Client: Which surface of the target does this binder cover? The target is a glyoxalase-like domain-containing protein from Actinomycetes, and the binder is a 72-residue minibinder.

Target sequence: MTTSTAHLLRTITVTTAPDLVRFWTALMGDGGIGRRTLWLVFLDEDGRPAPAVVPVDDIPLDPRPADVDSFRLFFDHLDGYGTPVLLLSRPGPSAVQDHDRRWGRALASCTPRWPVHLATEGPHGHCVVTPLPHPSGEP

Starting binder: GIISVEDEEVIDEKSGEKVKRRTIRLERGIIVIIEAKGGASLEHPLVAPIIDFLKKPNVSPDLENLLIIIYN

A model of the two together, with the target as the first chain:
């Protein structure tokens, strides 16, 4: 109840890496992860989420240049609503796979401030959220 | 453009509150859902830019199942 998506979007501020992990963990909740889904949320200059969530289901195992171009076009068109942050949720093991790393690298230029994160169903049915490798401009 | 607009009321399972939901179906399979609690509007300023995005000639078919959920 207290972690409904609407409530989460109105109340959280994301300014640090742990904030982002907490945000994605809360958004995923305790539901199972059955499909490969890329989740998009926009953060304003103060780190406040826009009140919108964009799940893109059935994400291919590996990124294709056309997919990346389409995502960039979409993010650029909505630039006035903030900086995008991205989460890949997928079934399978919590260990980061090469496919995940390829997605993180492919989308890195779209989210230069924030790495793409990975969500999987971990032990006890809880969501495990971890950042993917990111060639960030910050140390 | 807009293909259809459907409004409904649902009950939030956890809170028991009535939630109004507007489902806007757009070209290329794009769907916008707006959920509103407590008398909040079913309109949102993000809808117009999304429709404008659809007018761009370069939009990849890979975005044809795009779903946007707005929590107003």
């Amino acid at each position: 109840m207290t972690t409904s998506t609407a409530h989460l979007l109105r109340t959280i501020t994301v300014t640090t890496a742990p904030d982002l992990v907490r945000f994605w963990t809360a958004l995923m909740g305790d539901g199972g992860i059955g499909r490969r889904t890329l989740w998009l949320v926009f953060l304003d200059e103060d780190g406040r989420p826009a009140p919108a969530v964009v799940p893109v289901d059935d994400i291919p195992l590996d990124p294709r240049p056309a997919d990346v171009d389409s995502f960039r076009l979409f993010f650029d068109h909505l630039d006035g609503y903030g900086t995008p942050v991205l989460l890949l949720s997928r079934p399978g093991p919590s260990a980061v796979q090469d496919h995940d790393r390829r997605w993180g690298r492919a989308l890195a230029s779209c989210t230069p401030r924030w790495p793409v994160h990975l969500a999987t169903e971990g032990p006890h049915g809880h969501c495990v959220v971890t950042p993917l490798p990111h060639p960030s401009g910050e140390p | 453009g807009i293909i259809s607009v459907e409004d409904e009321e649902v009950i939030d399972e956890k809170s028991g509150e009535k939630v109004k939901r507007r489902t806007i179906r757009l070209e290329r399979g794009i769907i916008v859902i707006i959920e509103a609690k407590g008398g909040a509007s079913l309109e949102h300023p993000l809808v117009a830019p999304i429709i404008d995005f659809l007018k761009k000639p370069n939009v990849s078919p890979d975005l044809e199942n795009l779903l946007i959920i707005i929590y107003n």

Consultant: It covers an exposed strand and the helix beside it. The binder's fourth strand runs along target Val53 to Pro55, while its helix and nearby loops lie against target Ser70 to Tyr81. All structures and binding outcomes here come from computation, not measurement.

Client: Trial 1 is L66F, in the fourth strand, where leucine touches target Val54 and Phe74. Does it hurt binding?

Consultant: No, predicted binding is essentially unchanged. Phenylalanine keeps both contacts and adds target Val56, but leucine apparently covers this hydrophobic patch well enough. The starting design remains the current lead.

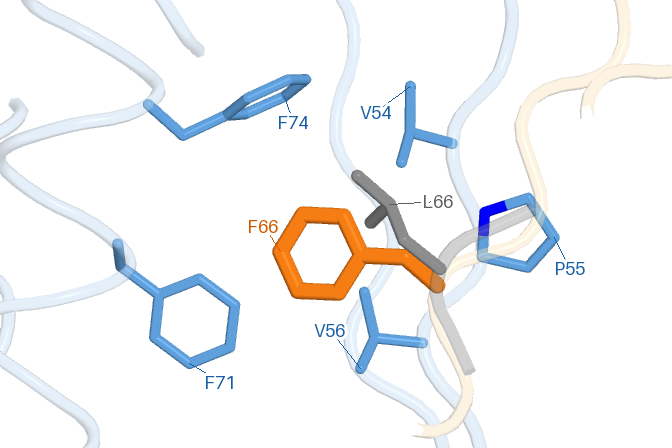
L66F near target Val54, Val56 and Phe74, with the old side chain gray, the new one orange and target residues blue. Throughout, dashed lines are the polar contacts of just the one model drawn; the text goes by what most predictions agree on, which may be fewer bonds.

Client: Trial 2 is L46I, in the helix, where leucine rests on target Tyr81. Is this version a better binder than the current lead?

Consultant: No, they are predicted to be on par. Isoleucine, similarly sized and just as nonpolar, meets the same tyrosine. Leucine stays.

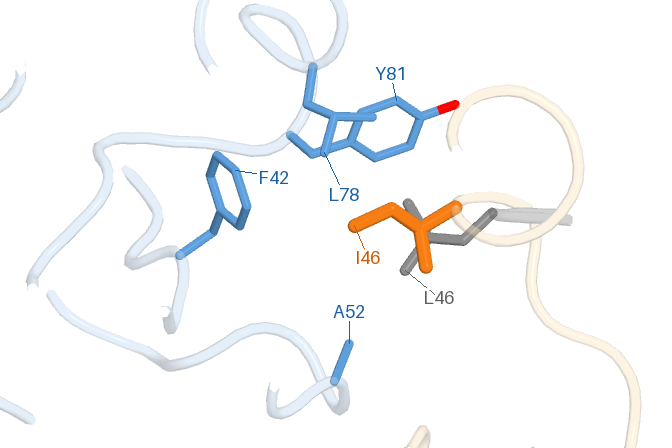
L46I beside target Phe42, Leu78 and Tyr81.

Client: Trial 3 is K14R, at a loop lysine with no steady target contact. Stronger or weaker?

Consultant: Neither; the predictions are about equal. Arginine keeps the charge and only grazes target Thr2, probably too little to matter, so it is not adopted.

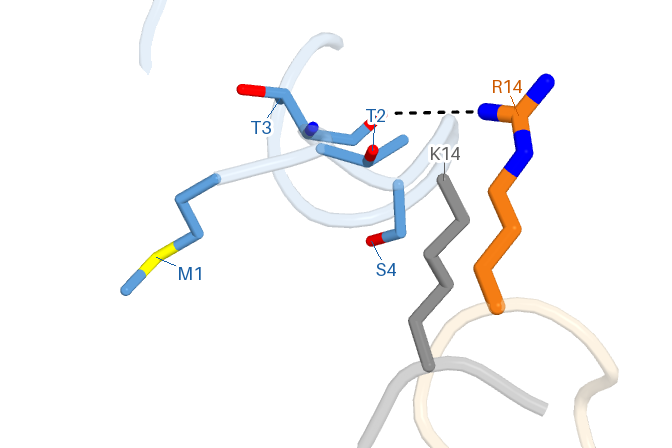
K14R near target Met1, Thr2 and Thr3.

Client: Trial 4 is K14S, at the same lysine. Does it undermine what the current lead does well?

Consultant: No, it is predicted to keep pace. Serine hydrogen-bonds to target Thr3, but a peripheral bond may gain little over bonding to water. Lysine stays.

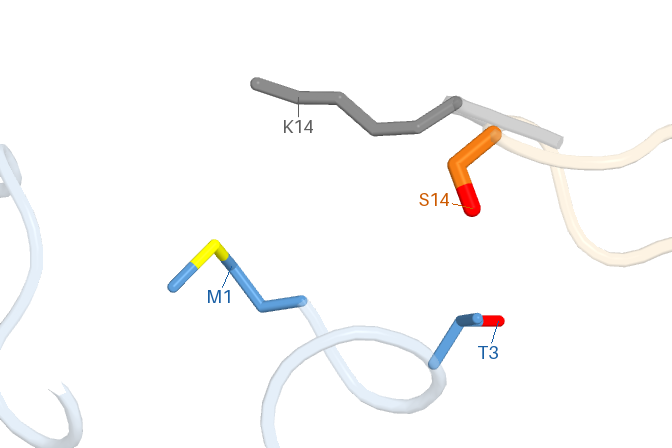
K14S near target Met1 and Thr3.

Client: Trial 5 is L63F, at a loop leucine touching target Ser70 and Phe71. How does it bind compared with the current lead?

Consultant: It is predicted to bind far more tightly. The ring keeps both contacts and reaches target Phe74, probably filling an aromatic patch more completely. Elsewhere, binder Glu17 gains a hydrogen bond to target Thr3, and binder Lys37 meets target Met1. This becomes the current lead.

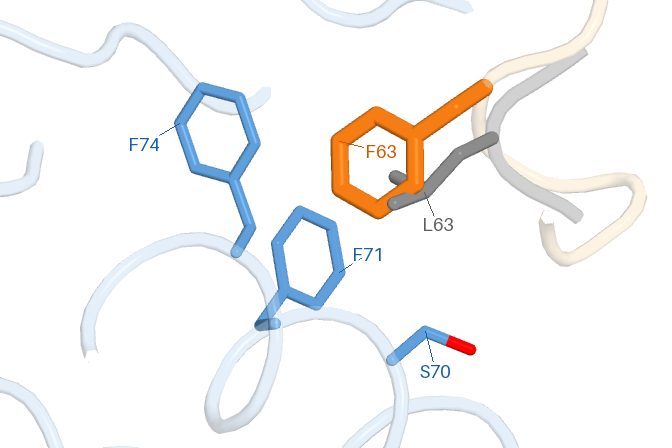
L63F beside target Ser70, Phe71 and Phe74.

Client: Trial 6 pairs E17I with D52P. Binder Glu17, in the second strand, bonds to target Thr3, and binder Asp52, in the helix, brushes target His77. Can I order this without worrying about losing binding?

Consultant: No, binding is expected to drop sharply, and no reliable bound arrangement emerges. Isoleucine cannot make glutamate's side-chain hydrogen bond, and proline may distort the helix. Either mutation or both could be responsible, and neither is kept.

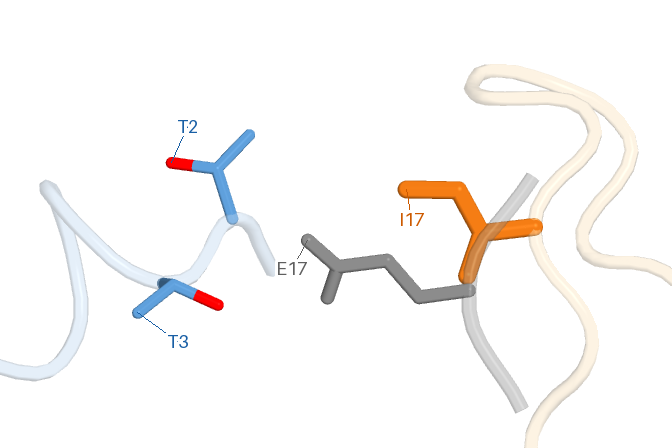
E17I near target Thr2 and Thr3.

Client: Trial 7 is L46E. In the current lead, this leucine lies against target Phe42 and Tyr81. Does the mutation hurt binding?

Consultant: Yes, predicted binding suffers badly, and the binder cannot be placed with confidence. Burying a carboxylate against these aromatic rings likely strips away its water without offering a compensating charge.

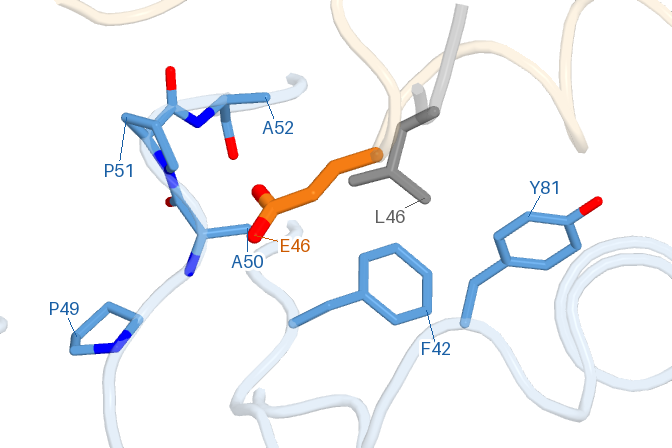
L46E, laid onto the current lead's pose, near target Phe42 and Tyr81.

Client: Trial 8 is P49M. This helix proline touches target Leu78 and Tyr81, and its backbone hydrogen-bonds to target His77. Is this version the better binder?

Consultant: No, it is predicted to be much poorer. Methionine keeps those contacts, but the binder shifts, and its Glu17 and Lys37 lose their links to target Thr3 and Met1. Proline's compact, rigid ring may help seat the helix.

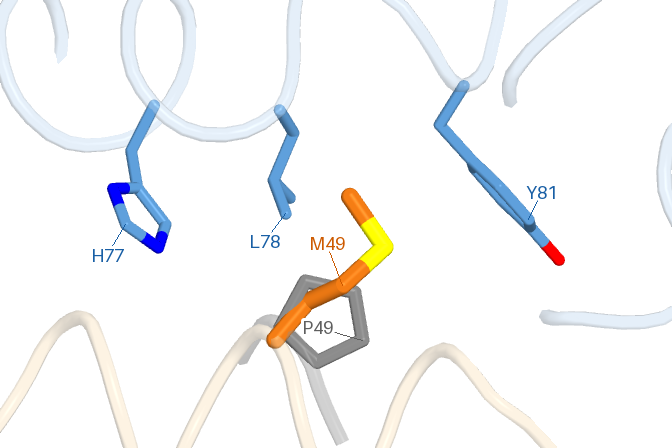
P49M beside target His77, Leu78 and Tyr81.

Client: Trial 9 is I69N, in the fourth strand. The isoleucine touches target Pro55 and pairs backbone to backbone with target Val53. Which word fits, stronger or weaker?

Consultant: Neither; computed binding is about equal. Asparagine loses the proline contact but preserves the pairing, which suggests the backbone matters most here. Isoleucine stays.

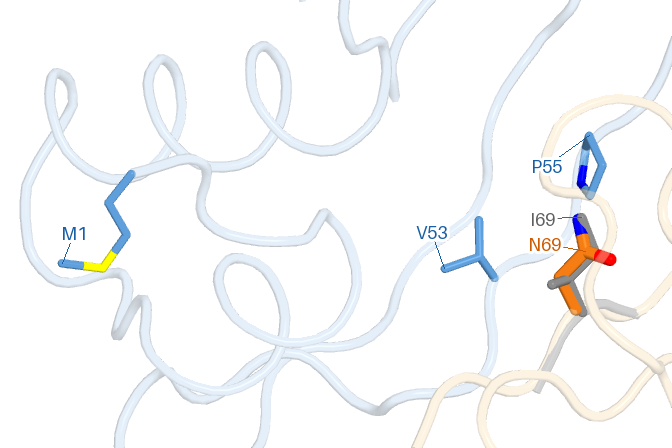
I69N near target Val53 and Pro55.

Client: Trial 10 is L67M, in the same strand, where leucine leans on target Pro55. Does it undermine the current lead?

Consultant: No, it keeps pace in the predictions. Methionine covers the same proline, so leucine's exact shape seems unnecessary. The current lead is unchanged.

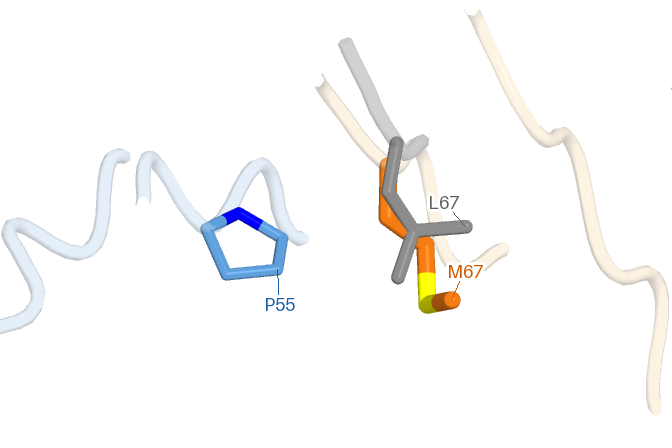
L67M beside target Pro55.

Client: Trial 11 is Y71M, in the binder's tail. The tyrosine contacts target Met1, Ala6, Leu9, Arg10, Pro51 and Val53, with a backbone hydrogen bond to that proline. How does the variant compare?

Consultant: It is predicted to bind far more weakly. Methionine keeps the backbone bond and touches target Met1, Thr3 and Ala6, but gives up the remaining packing. A thin, flexible chain probably cannot fill this pocket as the ring does.

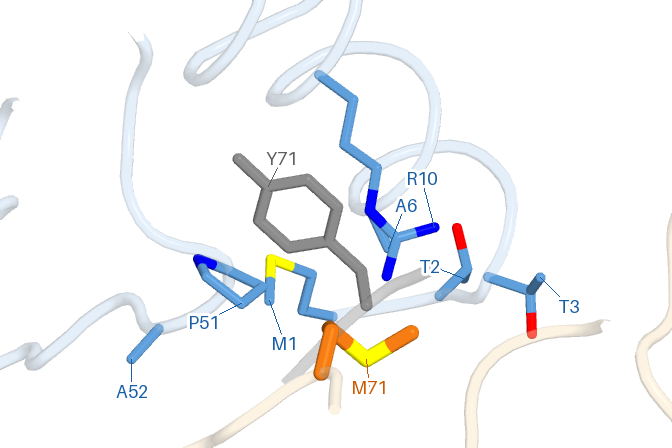
Y71M among target Met1, Thr3, Ala6 and Pro51.

Client: Trial 12 is Y71W, replacing that tyrosine in the same pocket. Can I order it without risking binding?

Consultant: No, expect a large drop in predicted binding. Tryptophan adds target Phe23 and Ala52 but loses target Arg10. Binder Lys37 ends up near that like-charged arginine, and binder Leu66 leaves target Val54. The larger ring may fit only at a cost elsewhere, so tyrosine stays.

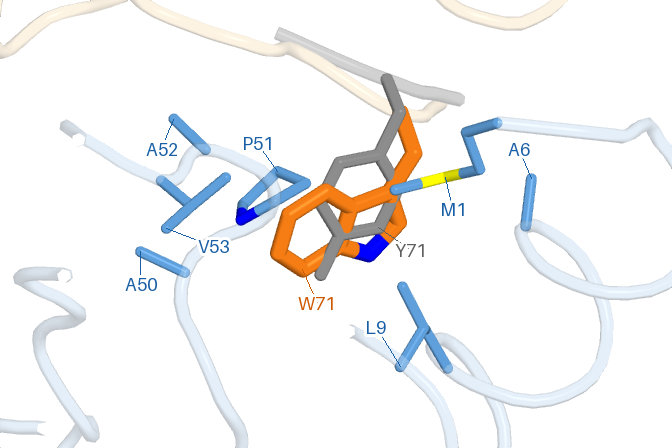
Y71W among target Ala6, Leu9, Pro51 and Ala52.

Client: Trial 13 is K56H, at a loop lysine lying against target His77. Does it hurt binding?

Consultant: Yes, predicted binding falls steeply. Histidine touches target Leu73 instead, while other contacts come and go across the interface. They do not clearly explain so large a loss.

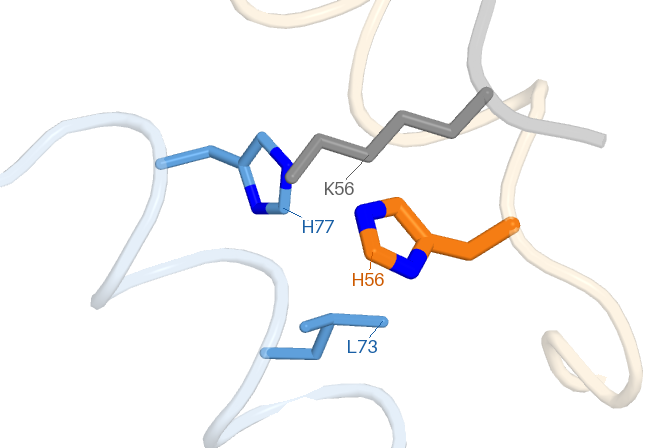
K56H near target Leu73 and His77.

Client: Trial 14 combines L46F and S60T. The helix leucine touches target Phe42 and Tyr81, and the loop serine hydrogen-bonds to target Ser70. Is this a better binder than the current lead?

Consultant: No, it is computed to be far poorer. Phenylalanine keeps both contacts and adds target Ala52, which binder His44 loses, while threonine gives up the hydrogen bond. Crowding, the missing bond or both could matter; this trial cannot separate them.

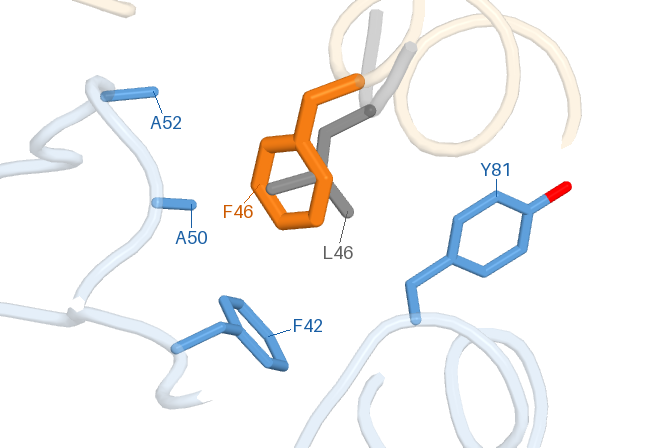
L46F beside target Phe42, Ala52 and Tyr81.

Client: Trial 15 combines K14R and Y71F. The lysine now skims target Gly31, and the tyrosine occupies its pocket by target Leu9 and Arg10. Stronger or weaker?

Consultant: Much weaker, by prediction. Arginine finds no steady partner, and the binder shifts. Phenylalanine keeps the backbone bond but packs only against target Thr5, Ala6 and Leu9. Since K14R alone is neutral in the starting design, I suspect the missing hydroxyl, though Y71F is not tested alone.

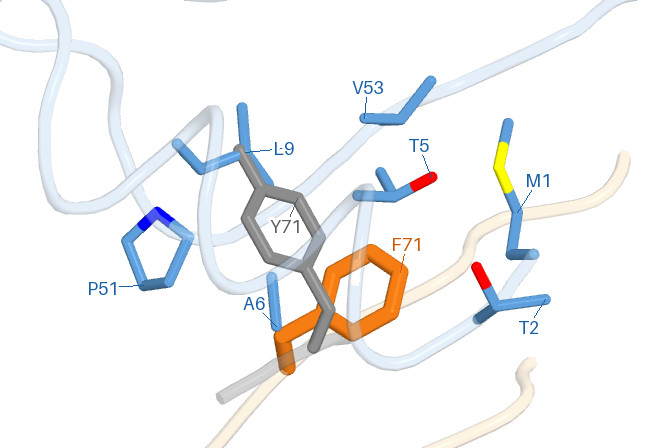
Y71F among target Thr5, Ala6, Leu9 and Pro51.

Client: Trial 16 is D62V, at a loop aspartate close to target Asp67. Does it undermine what the current lead does well?

Consultant: No, it builds on it, with better predicted binding. Valine nestles against target Ile59, Asp67 and Phe71. Binder Ser60 gains a hydrogen bond to target Asp67, and binder Asn65 pairs with the backbone of target Asp57. Replacing charge repulsion with packing probably lets the loop settle. D62V joins L63F in the current lead.

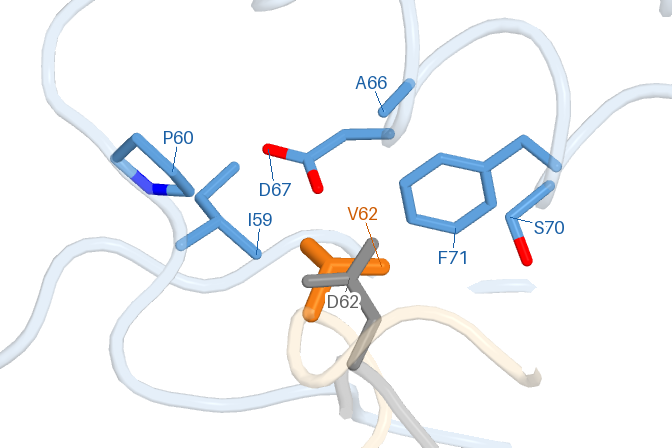
D62V beside target Ile59, Asp67 and Phe71.

Client: Trial 17 combines K37Y and L67R. The third-strand lysine touches target Met1, and the fourth-strand leucine both rests on target Pro55 and bonds to its backbone. How does this variant compare?

Consultant: It is predicted to bind more tightly, and both mutations are kept. Tyrosine still touches target Met1. Arginine preserves the proline contacts and adds a salt bridge to target Asp57. That bridge is a plausible contributor, given that uncharged methionine brings no gain here, but neither mutation can be credited alone.

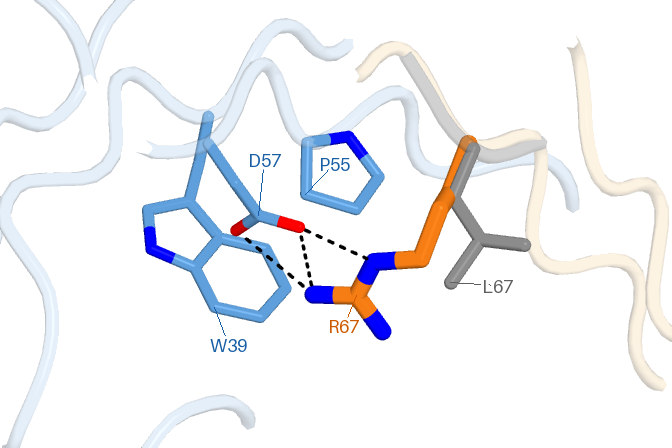
L67R near target Trp39, Pro55 and Asp57.

Client: Which design comes out best overall?

Consultant: The one carrying K37Y, D62V, L63F and L67R. It is predicted to bind far better than the start, with a confidently modelled interface.

Its sequence: GIISVEDEEVIDEKSGEKVKRRTIRLERGIIVIIEAYGGASLEHPLVAPIIDFLKKPNVSPVFENLRIIIYN

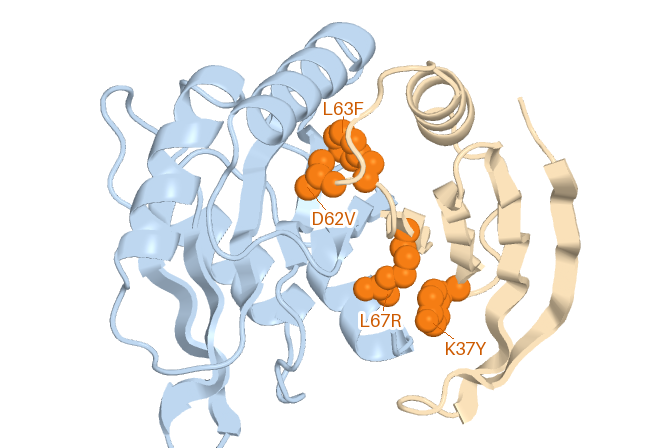
The whole final complex, with the target pale blue, the binder pale orange and side chains that differ from the start as orange spheres.

Client: What does this target want from a binder?

Consultant: The predictions favor backbone pairing along the target's exposed strand, through binder positions 65, 67, 69 and 71, with hydrophobic packing beside it. Binder Ile50, Phe53, Leu66 and Ile68 supply much of that packing, and position 63 does best as phenylalanine against target Phe71 and Phe74.

On the binder, they also favor tyrosine at 71, proline at 49, leucine or isoleucine at 46, lysine over histidine at 56, and a small nonpolar residue such as valine at 62. Arginine at 67, facing target Asp57, is favored together with tyrosine at 37. Positions 14 and 69 appear tolerant.

They argue against negative charge at binder positions 46 and 62, and against replacing binder Tyr71, even with a larger ring. Extra contacts alone do not guarantee better predicted binding: a side chain has to suit its patch while leaving the rest of the interface seated.